# Mutants of a minibinder against a DUF3224 domain-containing protein

The target was a bacterial DUF3224 domain-containing protein.

Target sequence: MFANGTFKVDLTPQQDAACPAGRMLINKIYLGDIQGQGSGQMISKRLDNGVAVYYAIEEFLGSVKGKNGGFTLVHQGYMSKDSQSLEISILEGSGNGELQAISGTMRIIQDANGHSYELSFKL

Starting binder sequence: QNSKSEKLTILLIFAEIFYAQFKYEYKQYLKENGEEEDEEEIEKVVKKYKEEYLQYLYNLFFKQ

Backbone model:
């Protein structure tokens, strides 16, 4: 099954002298086939040569195609000259409510018009 | 097989991450130096940084 739409995202850096990697709070508002809020944290690092990585855990609460509940998204992003990847997956077993059995992956497209998503999922 | 669009998406996501980090660090710099935190001027500086970083990444990934 597919759920498509857009989101707004706000990233809030955190001051953490004990953490050598950058840390940020994530707030998302999902519109379209997914409606609700994502809240989470990310850590990130970049090198002077353009290599960068981020990891995030995002907690969703709302609805997917009219089914109410929540789940956890796990993000892993990597960028280098030779390789770029972004994986966003539902942590299997994290679902609740009408989404208790949810599993899947999310693809993001960013362009001049903003942020779009496609969730490929099963219930 | 739309690797250019996917590559551009990933570059823009990382740029957004590091724009947020730069803005935070610039505000901390102004605060620590007792300078005015003029939001309009801060956005101007951040926008310039964003443009320069995007140019750098584009040259790195698409002109080689």
């Amino acid at each position: 099954m597919f759920a498509n739409g857009t989101f707004k995202v706000d990233l809030t850096p955190q001051q953490d002298a004990a953490c050598p990697a950058g840390r940020m709070l994530i707030n998302k508002i999902y519109l379209g086939d997914i409606q609700g809020q994502g809240s989470g944290q990310m850590i990130s690092k970049r090198l002077d040569n353009g290599v960068a990585v981020y990891y995030a855990i995002e907690e969703f609460l709302g609805s997917v195609k009219g089914k109410n509940g929540g789940f956890t998204l796990v993000h892993q992003g990597y960028m280098s000259k030779d390789s770029q990847s972004l994986e966003i997956s539902i942590l299997e077993g994290s679902g609740n409510g009408e989404l208790q059995a949810i599993s899947g992956t999310m693809r993001i497209i960013q362009d001049a018009n903003g942020h779009s998503y496609e969730l490929s999922f099963k219930l | 097989q739309n690797s250019k669009s996917e590559k551009l998406t990933i570059l823009l996501i990382f740029a957004e991450i590091f724009y947020a980090q730069f803005k935070y660090e610039y505000k901390q710099y102004l605060k620590e130096n007792g300078e005015e935190e003029d939001e309009e001027e801060i956005e101007k500086v951040v926008k310039k940084y964003k443009e320069e970083y995007l140019q750098y990444l584009y040259n790195l990934f698409f002109k080689q």

Nothing was measured in the laboratory; all structures and outcomes are computational predictions.

## 1. I13V

As a variant of the starting sequence, I13V was predicted to be a stronger binder. In binder helix 1, I13 had only grazed target Y54, L86, I108 and Q110, whereas V13 packed against Y54. The shorter hydrophobic side chain may have fitted better, although binder T9 stopped packing against target Q110. This mutant became the parent sequence.

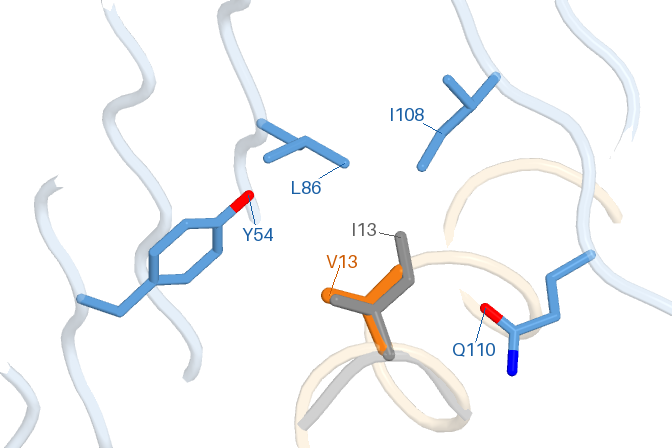
I13V near target Y54, L86, I108 and Q110, with the old side chain gray, the new one orange and target residues blue. Here and below, any dashes link polar atoms that lie close in one sampled model; the discussion ignores those that don't recur across predictions.

## 2. K7Q/T9L/Y24V

Against the parent sequence, K7Q/T9L/Y24V was predicted to leave the binder much poorer. Within helix 1, Q7 added a hydrogen bond to target Q84, and V24 still met target P13. However, L9, lacking a hydroxyl, lost threonine's hydrogen bond to the target Q110 backbone, and the salt bridge from binder E6 to target R107 disappeared. These losses may have outweighed the gain.

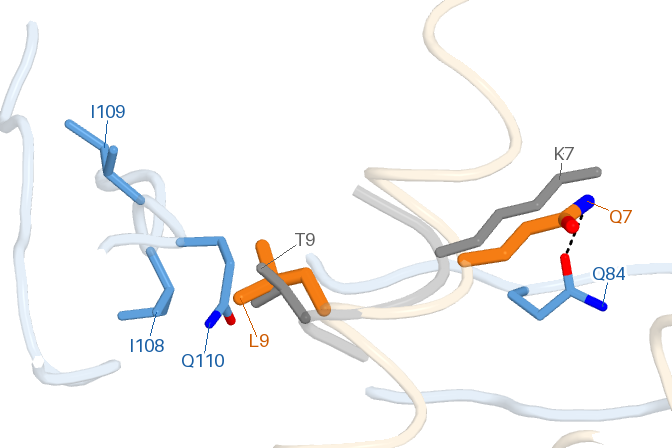
T9L and K7Q near target Q84, I108, I109 and Q110.

## 3. F14L/Q21E/Y49L

F14L/Q21E/Y49L, applied to this binder, yielded far looser predicted binding and no reliable bound structure. Binder F14 had covered target A52, V53, Y54, G77, Y78 and M79, while Q21 had met target M24 and Y49 had hydrogen-bonded to target R46. Losing the broad aromatic ring was a plausible cause, but was not tested separately.

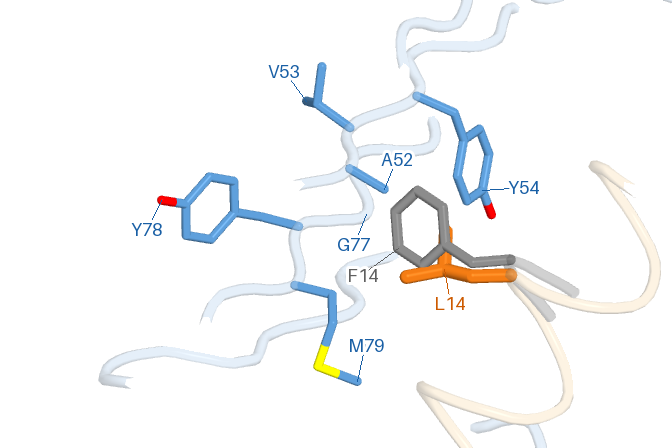
F14L near target A52, Y54, G77 and M79.

## 4. L60M

L60M was expected to bind about as well as the parent sequence. In helix 2, the flexible methionine settled against target G50 and K81, which leucine had only brushed. The extra packing brought no clear benefit, and the mutation was not retained.

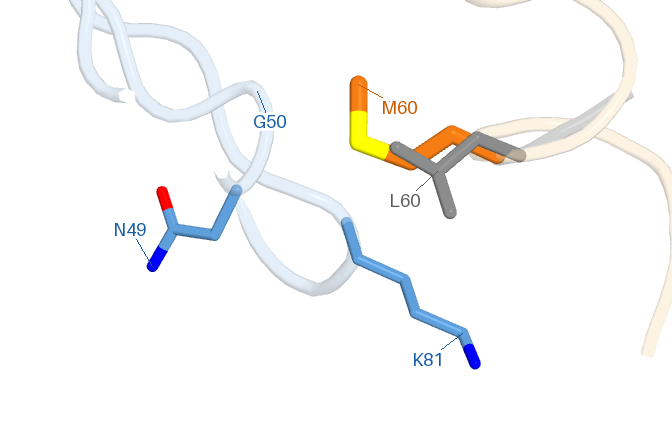
L60M near target N49, G50 and K81.

## 5. L11I/F14Y/Q64W

Relative to the parent sequence, L11I/F14Y/Q64W was predicted to make a far poorer binder. Binder position 11 remained marginal to target M79. Y14 hydrogen-bonded to the backbone of target Y54, G77 and Y78, but burying its hydroxyl may have been costly. At the binder's C-terminus, W64 lost glutamine's hydrogen bond to target K81, and the E6 salt bridge also disappeared.

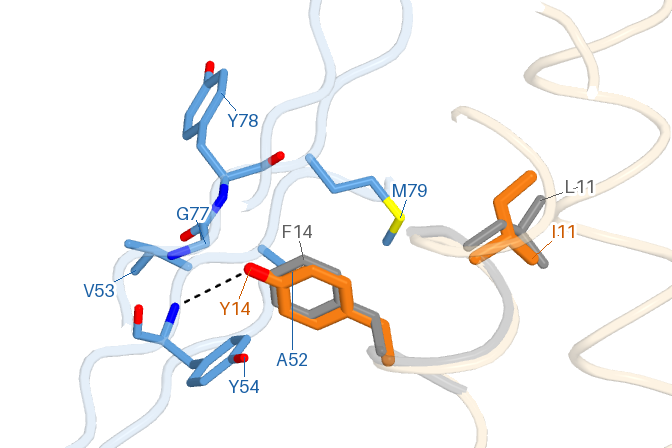
F14Y and L11I near target A52, Y54, G77, Y78 and M79.

## 6. F14R/I17Y/F18Y

Introducing F14R/I17Y/F18Y gave much looser computed binding, and the binder could not be placed with confidence. In the parent sequence, I17 had packed against target M24, M42 and Y54, and F18 against target S44, K45, R46 and A52. Adding charge and hydroxyls along this hydrophobic face of helix 1 probably disrupted its fit.

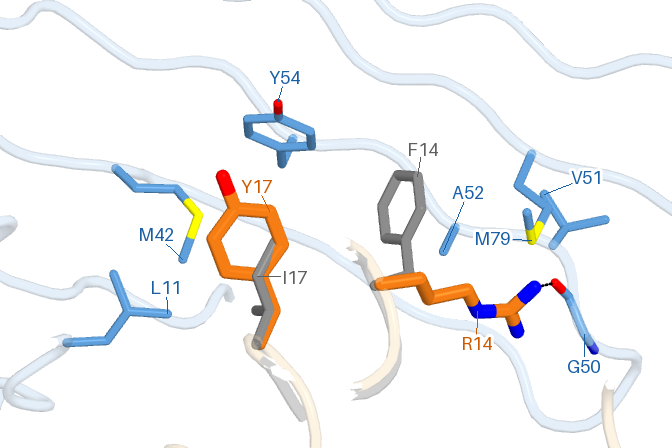
F14R and I17Y near target M42, A52, Y54 and M79.

## 7. T9L/F18D/Q64Y

As a variant of the parent sequence, T9L/F18D/Q64Y was a weaker predicted binder. D18 formed a salt bridge with target R46 but gave up phenylalanine's packing. L9 lost the hydrogen bond to the target Q110 backbone, and Y64 only skimmed target K81. Charge pairing evidently did not offset the combined losses.

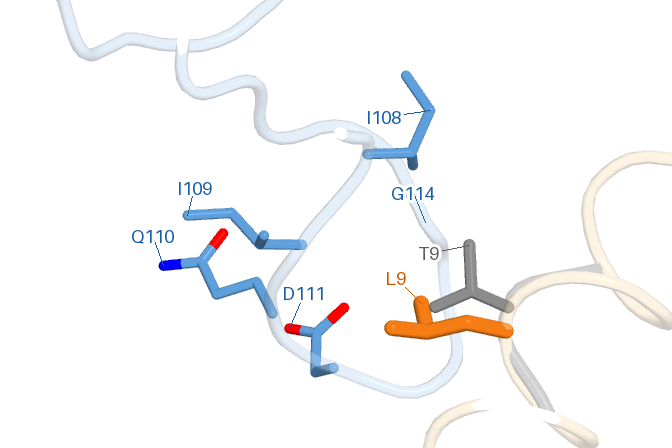
T9L near target I108, I109, Q110 and D111.

## 8. L12V/F14V/L60N

Against the parent sequence, L12V/F14V/L60N was expected to leave the binder far poorer, and no dependable complex emerged. Binder L12 had rested on target Q110, while L60 had made little contact. Valine was probably too small to replace F14, though the other mutations could have contributed.

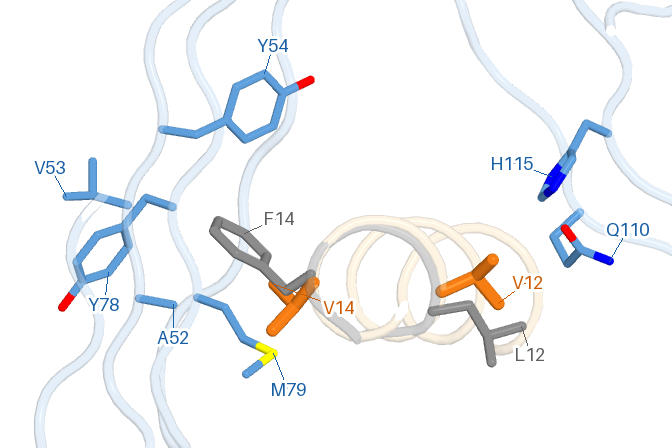
F14V and L12V near target A52, Y54, M79 and Q110.

## 9. I17W

I17W yielded a much looser binder in the prediction. Tryptophan kept target M24 and M42, reached S44, K45 and R46, and hydrogen-bonded to S44. However, it lost target Y54, as did binder V13, while binder F18 lost target S44. The bulky ring appeared to crowd its neighbours, so broader contact did not mean a better fit.

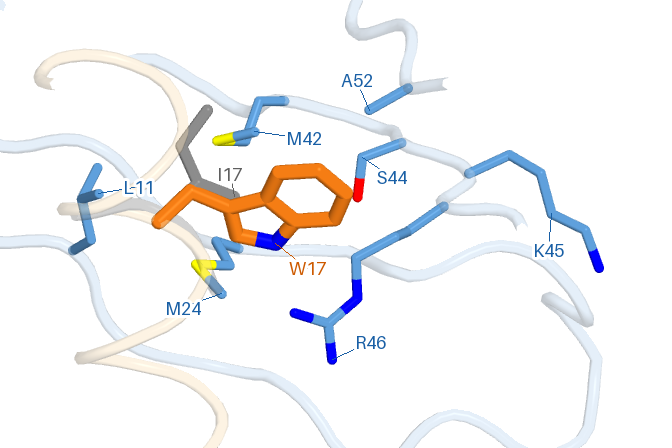
I17W near target M24, M42, S44, K45 and R46.

## 10. F14D

F14D was predicted to be a far weaker binder than the parent sequence, with no credible bound arrangement. This single mutation isolated the importance of position 14. A short, charged aspartate presumably could neither cover the largely nonpolar patch around target A52, Y54 and M79 nor tolerate burial there.

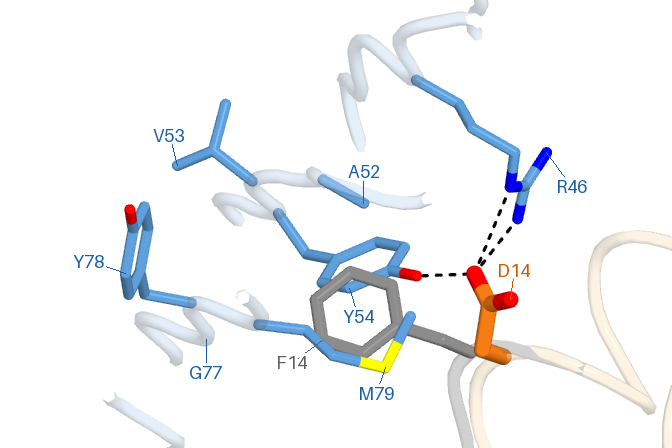
F14D near target A52, Y54, G77 and M79.

## 11. L11P/I17R/F61T

Compared with the parent sequence, L11P/I17R/F61T left the binder much poorer in the prediction. P11 touched target M79 and Q84, but proline may have strained helix 1. Like tryptophan, R17 hydrogen-bonded to target S44 while losing Y54, and binder F18 again lost S44. T61 gave up phenylalanine's packing against target M79, S80 and K81.

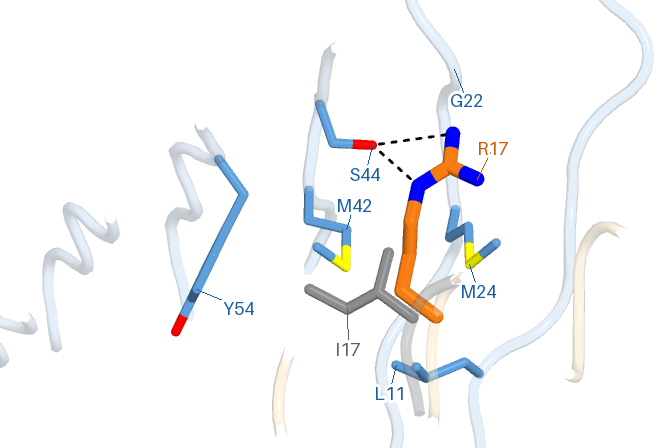
I17R near target M24, M42, S44 and Y54.

## 12. S5R/L60M/F61A

S5R/L60M/F61A, applied to the parent sequence, yielded a tighter predicted binder. R5 reached target I109, where serine had made no lasting contact. A61 largely withdrew from the interface, while M60 spread across target G50, M79, S80 and K81, possibly using the vacated space. Because L60M alone had been neutral, the gain apparently required at least one accompanying mutation. All three entered the parent sequence.

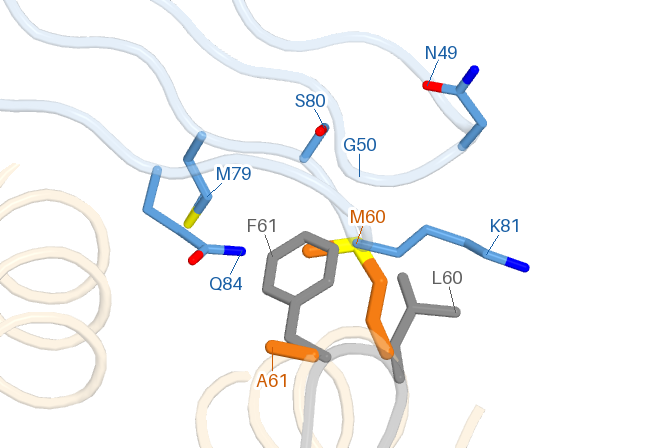
L60M and F61A near target G50, M79, S80 and K81.

## 13. L12I/Q21N/L57F

As a variant of the new parent sequence, L12I/Q21N/L57F was expected to be a much weaker binder. I12 kept target Q110, N21 packed against target M24, and F57 added target G50 to its M79 contact. Binder Y56 lost its packing and backbone hydrogen bond at G50, suggesting that the larger neighbour displaced it, although L57F was not isolated.

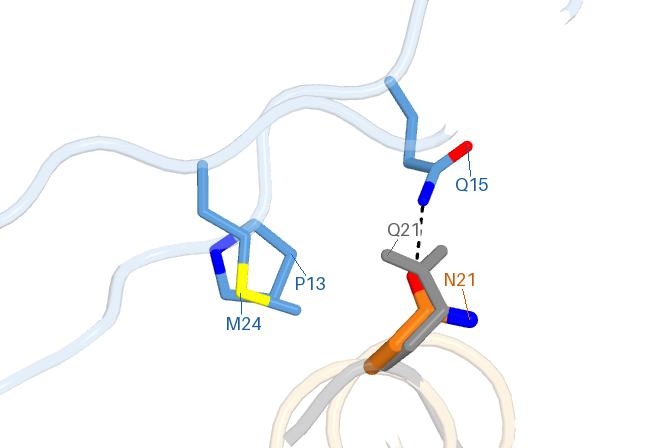
Q21N near target P13, Q15 and M24.

## 14. L11D/V13T/Y53F

Against the parent sequence, L11D/V13T/Y53F was predicted to leave the binder far poorer. D11 largely lost leucine's packing against target M79, and T13 placed a polar group beside target Y54. Without a hydroxyl, F53 lost the hydrogen bond to target R46. Binder Y56 and L57 also shed contacts, suggesting that helix 2 had loosened.

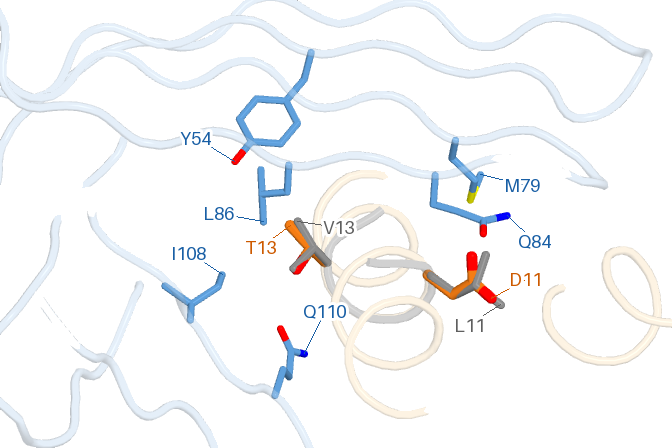
V13T and L11D near target Y54, M79, Q84 and L86.

## 15. V46A

V46A yielded tighter computed binding than the parent sequence and was carried forward. Neither side chain at this helix 2 position made steady contact with the target. Alanine's greater helix propensity may have helped, but the contacts did not explain the gain.

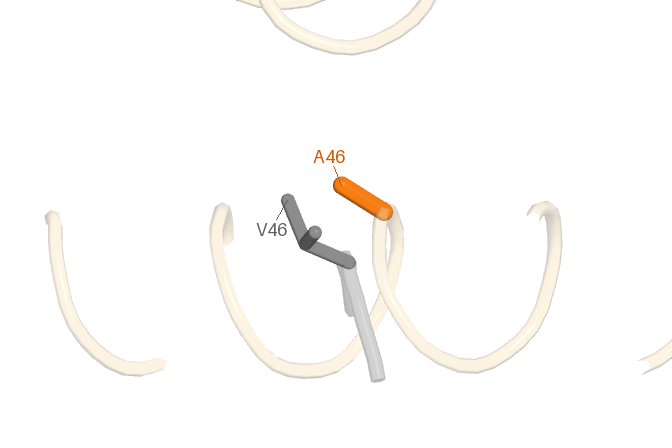
V46A, with no target residue close enough to be drawn.

## 16. Y56L

Y56L was predicted to bind about as effectively as the parent sequence and was not adopted. Leucine lost tyrosine's hydrogen bonds to the backbone of target D48, N49 and G50, but packed against N49 and G50. Binder Y53 gained a hydrogen bond to the G50 backbone, perhaps compensating.

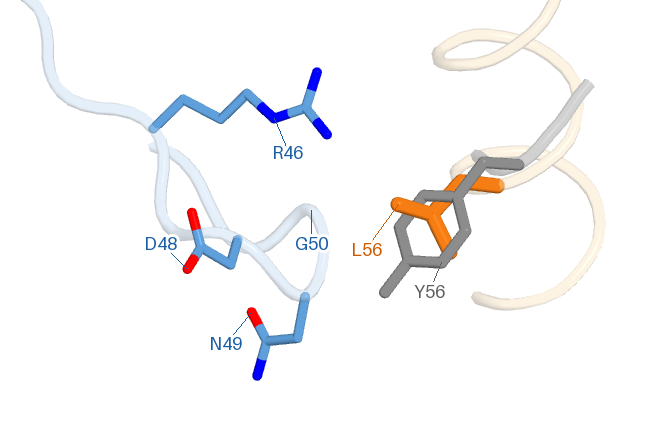
Y56L near target R46, D48, N49 and G50.

## 17. T9I/L57F/M60F

Relative to the parent sequence, T9I/L57F/M60F was expected to make a much poorer binder. I9 lost both packing and the hydrogen bond at target Q110. F57 spread onto target G50 and S80, while F60 retained only K81, and binder Y56 lost its hydrogen bonds to target D48 and N49. The added rings may have crowded helix 2.

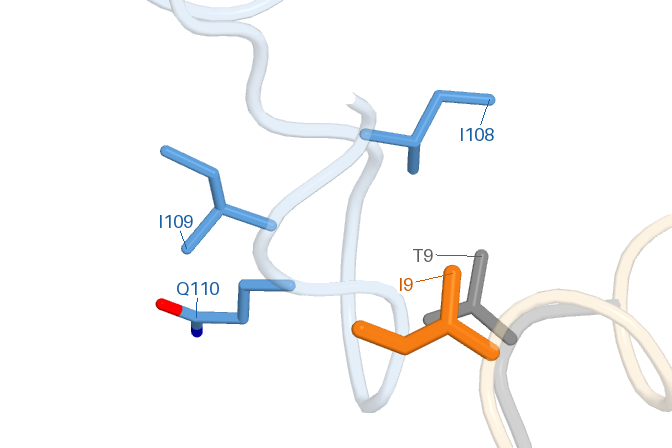
T9I near target I108, I109 and Q110.

## Final design and target preferences

The best design was mutant 15, carrying S5R/I13V/V46A/L60M/F61A. It was predicted to bind far better than the starting sequence, with a confidently modelled interface.

Final binder sequence: QNSKREKLTILLVFAEIFYAQFKYEYKQYLKENGEEEDEEEIEKVAKKYKEEYLQYLYNMAFKQ

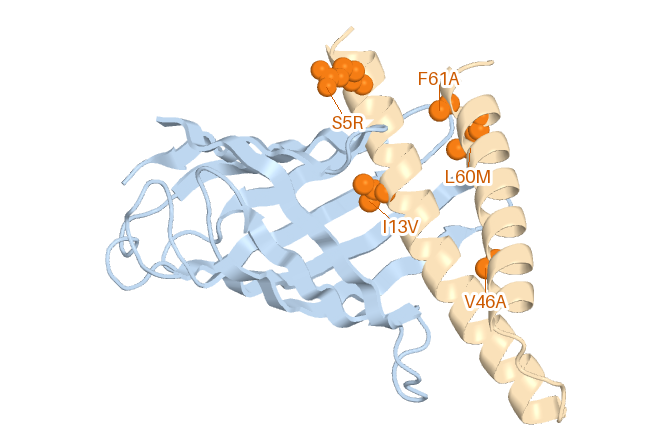
The final complex, with the target pale blue, the binder pale orange and side chains that differ from the start as orange spheres.

The predictions favored a closely fitted hydrophobic face on binder helix 1, laid across the target's strands. F14 lay at its centre, against target A52, Y54 and M79, and every mutant replacing it fared far worse, though only aspartate was tested alone. Valine was preferred to isoleucine at position 13, and isoleucine to tryptophan at 17. Binder I10 packed against target Q84 to L86, and F18 against S44 to R46.

Around this core, the favored designs kept T9 hydrogen-bonded to the target Q110 backbone and Y49 and Y53 beside target R46, although this evidence came from combined mutations. R5, M60 and A61 were favored as a set, alanine suited position 46, and position 56 accepted tyrosine or leucine. The predictions argued against charge at position 14 and extra bulk at 17 and, less directly, against aliphatic replacements for T9 or phenylalanine at 57. New hydrogen bonds and salt bridges did not rescue mutants that disturbed the core packing.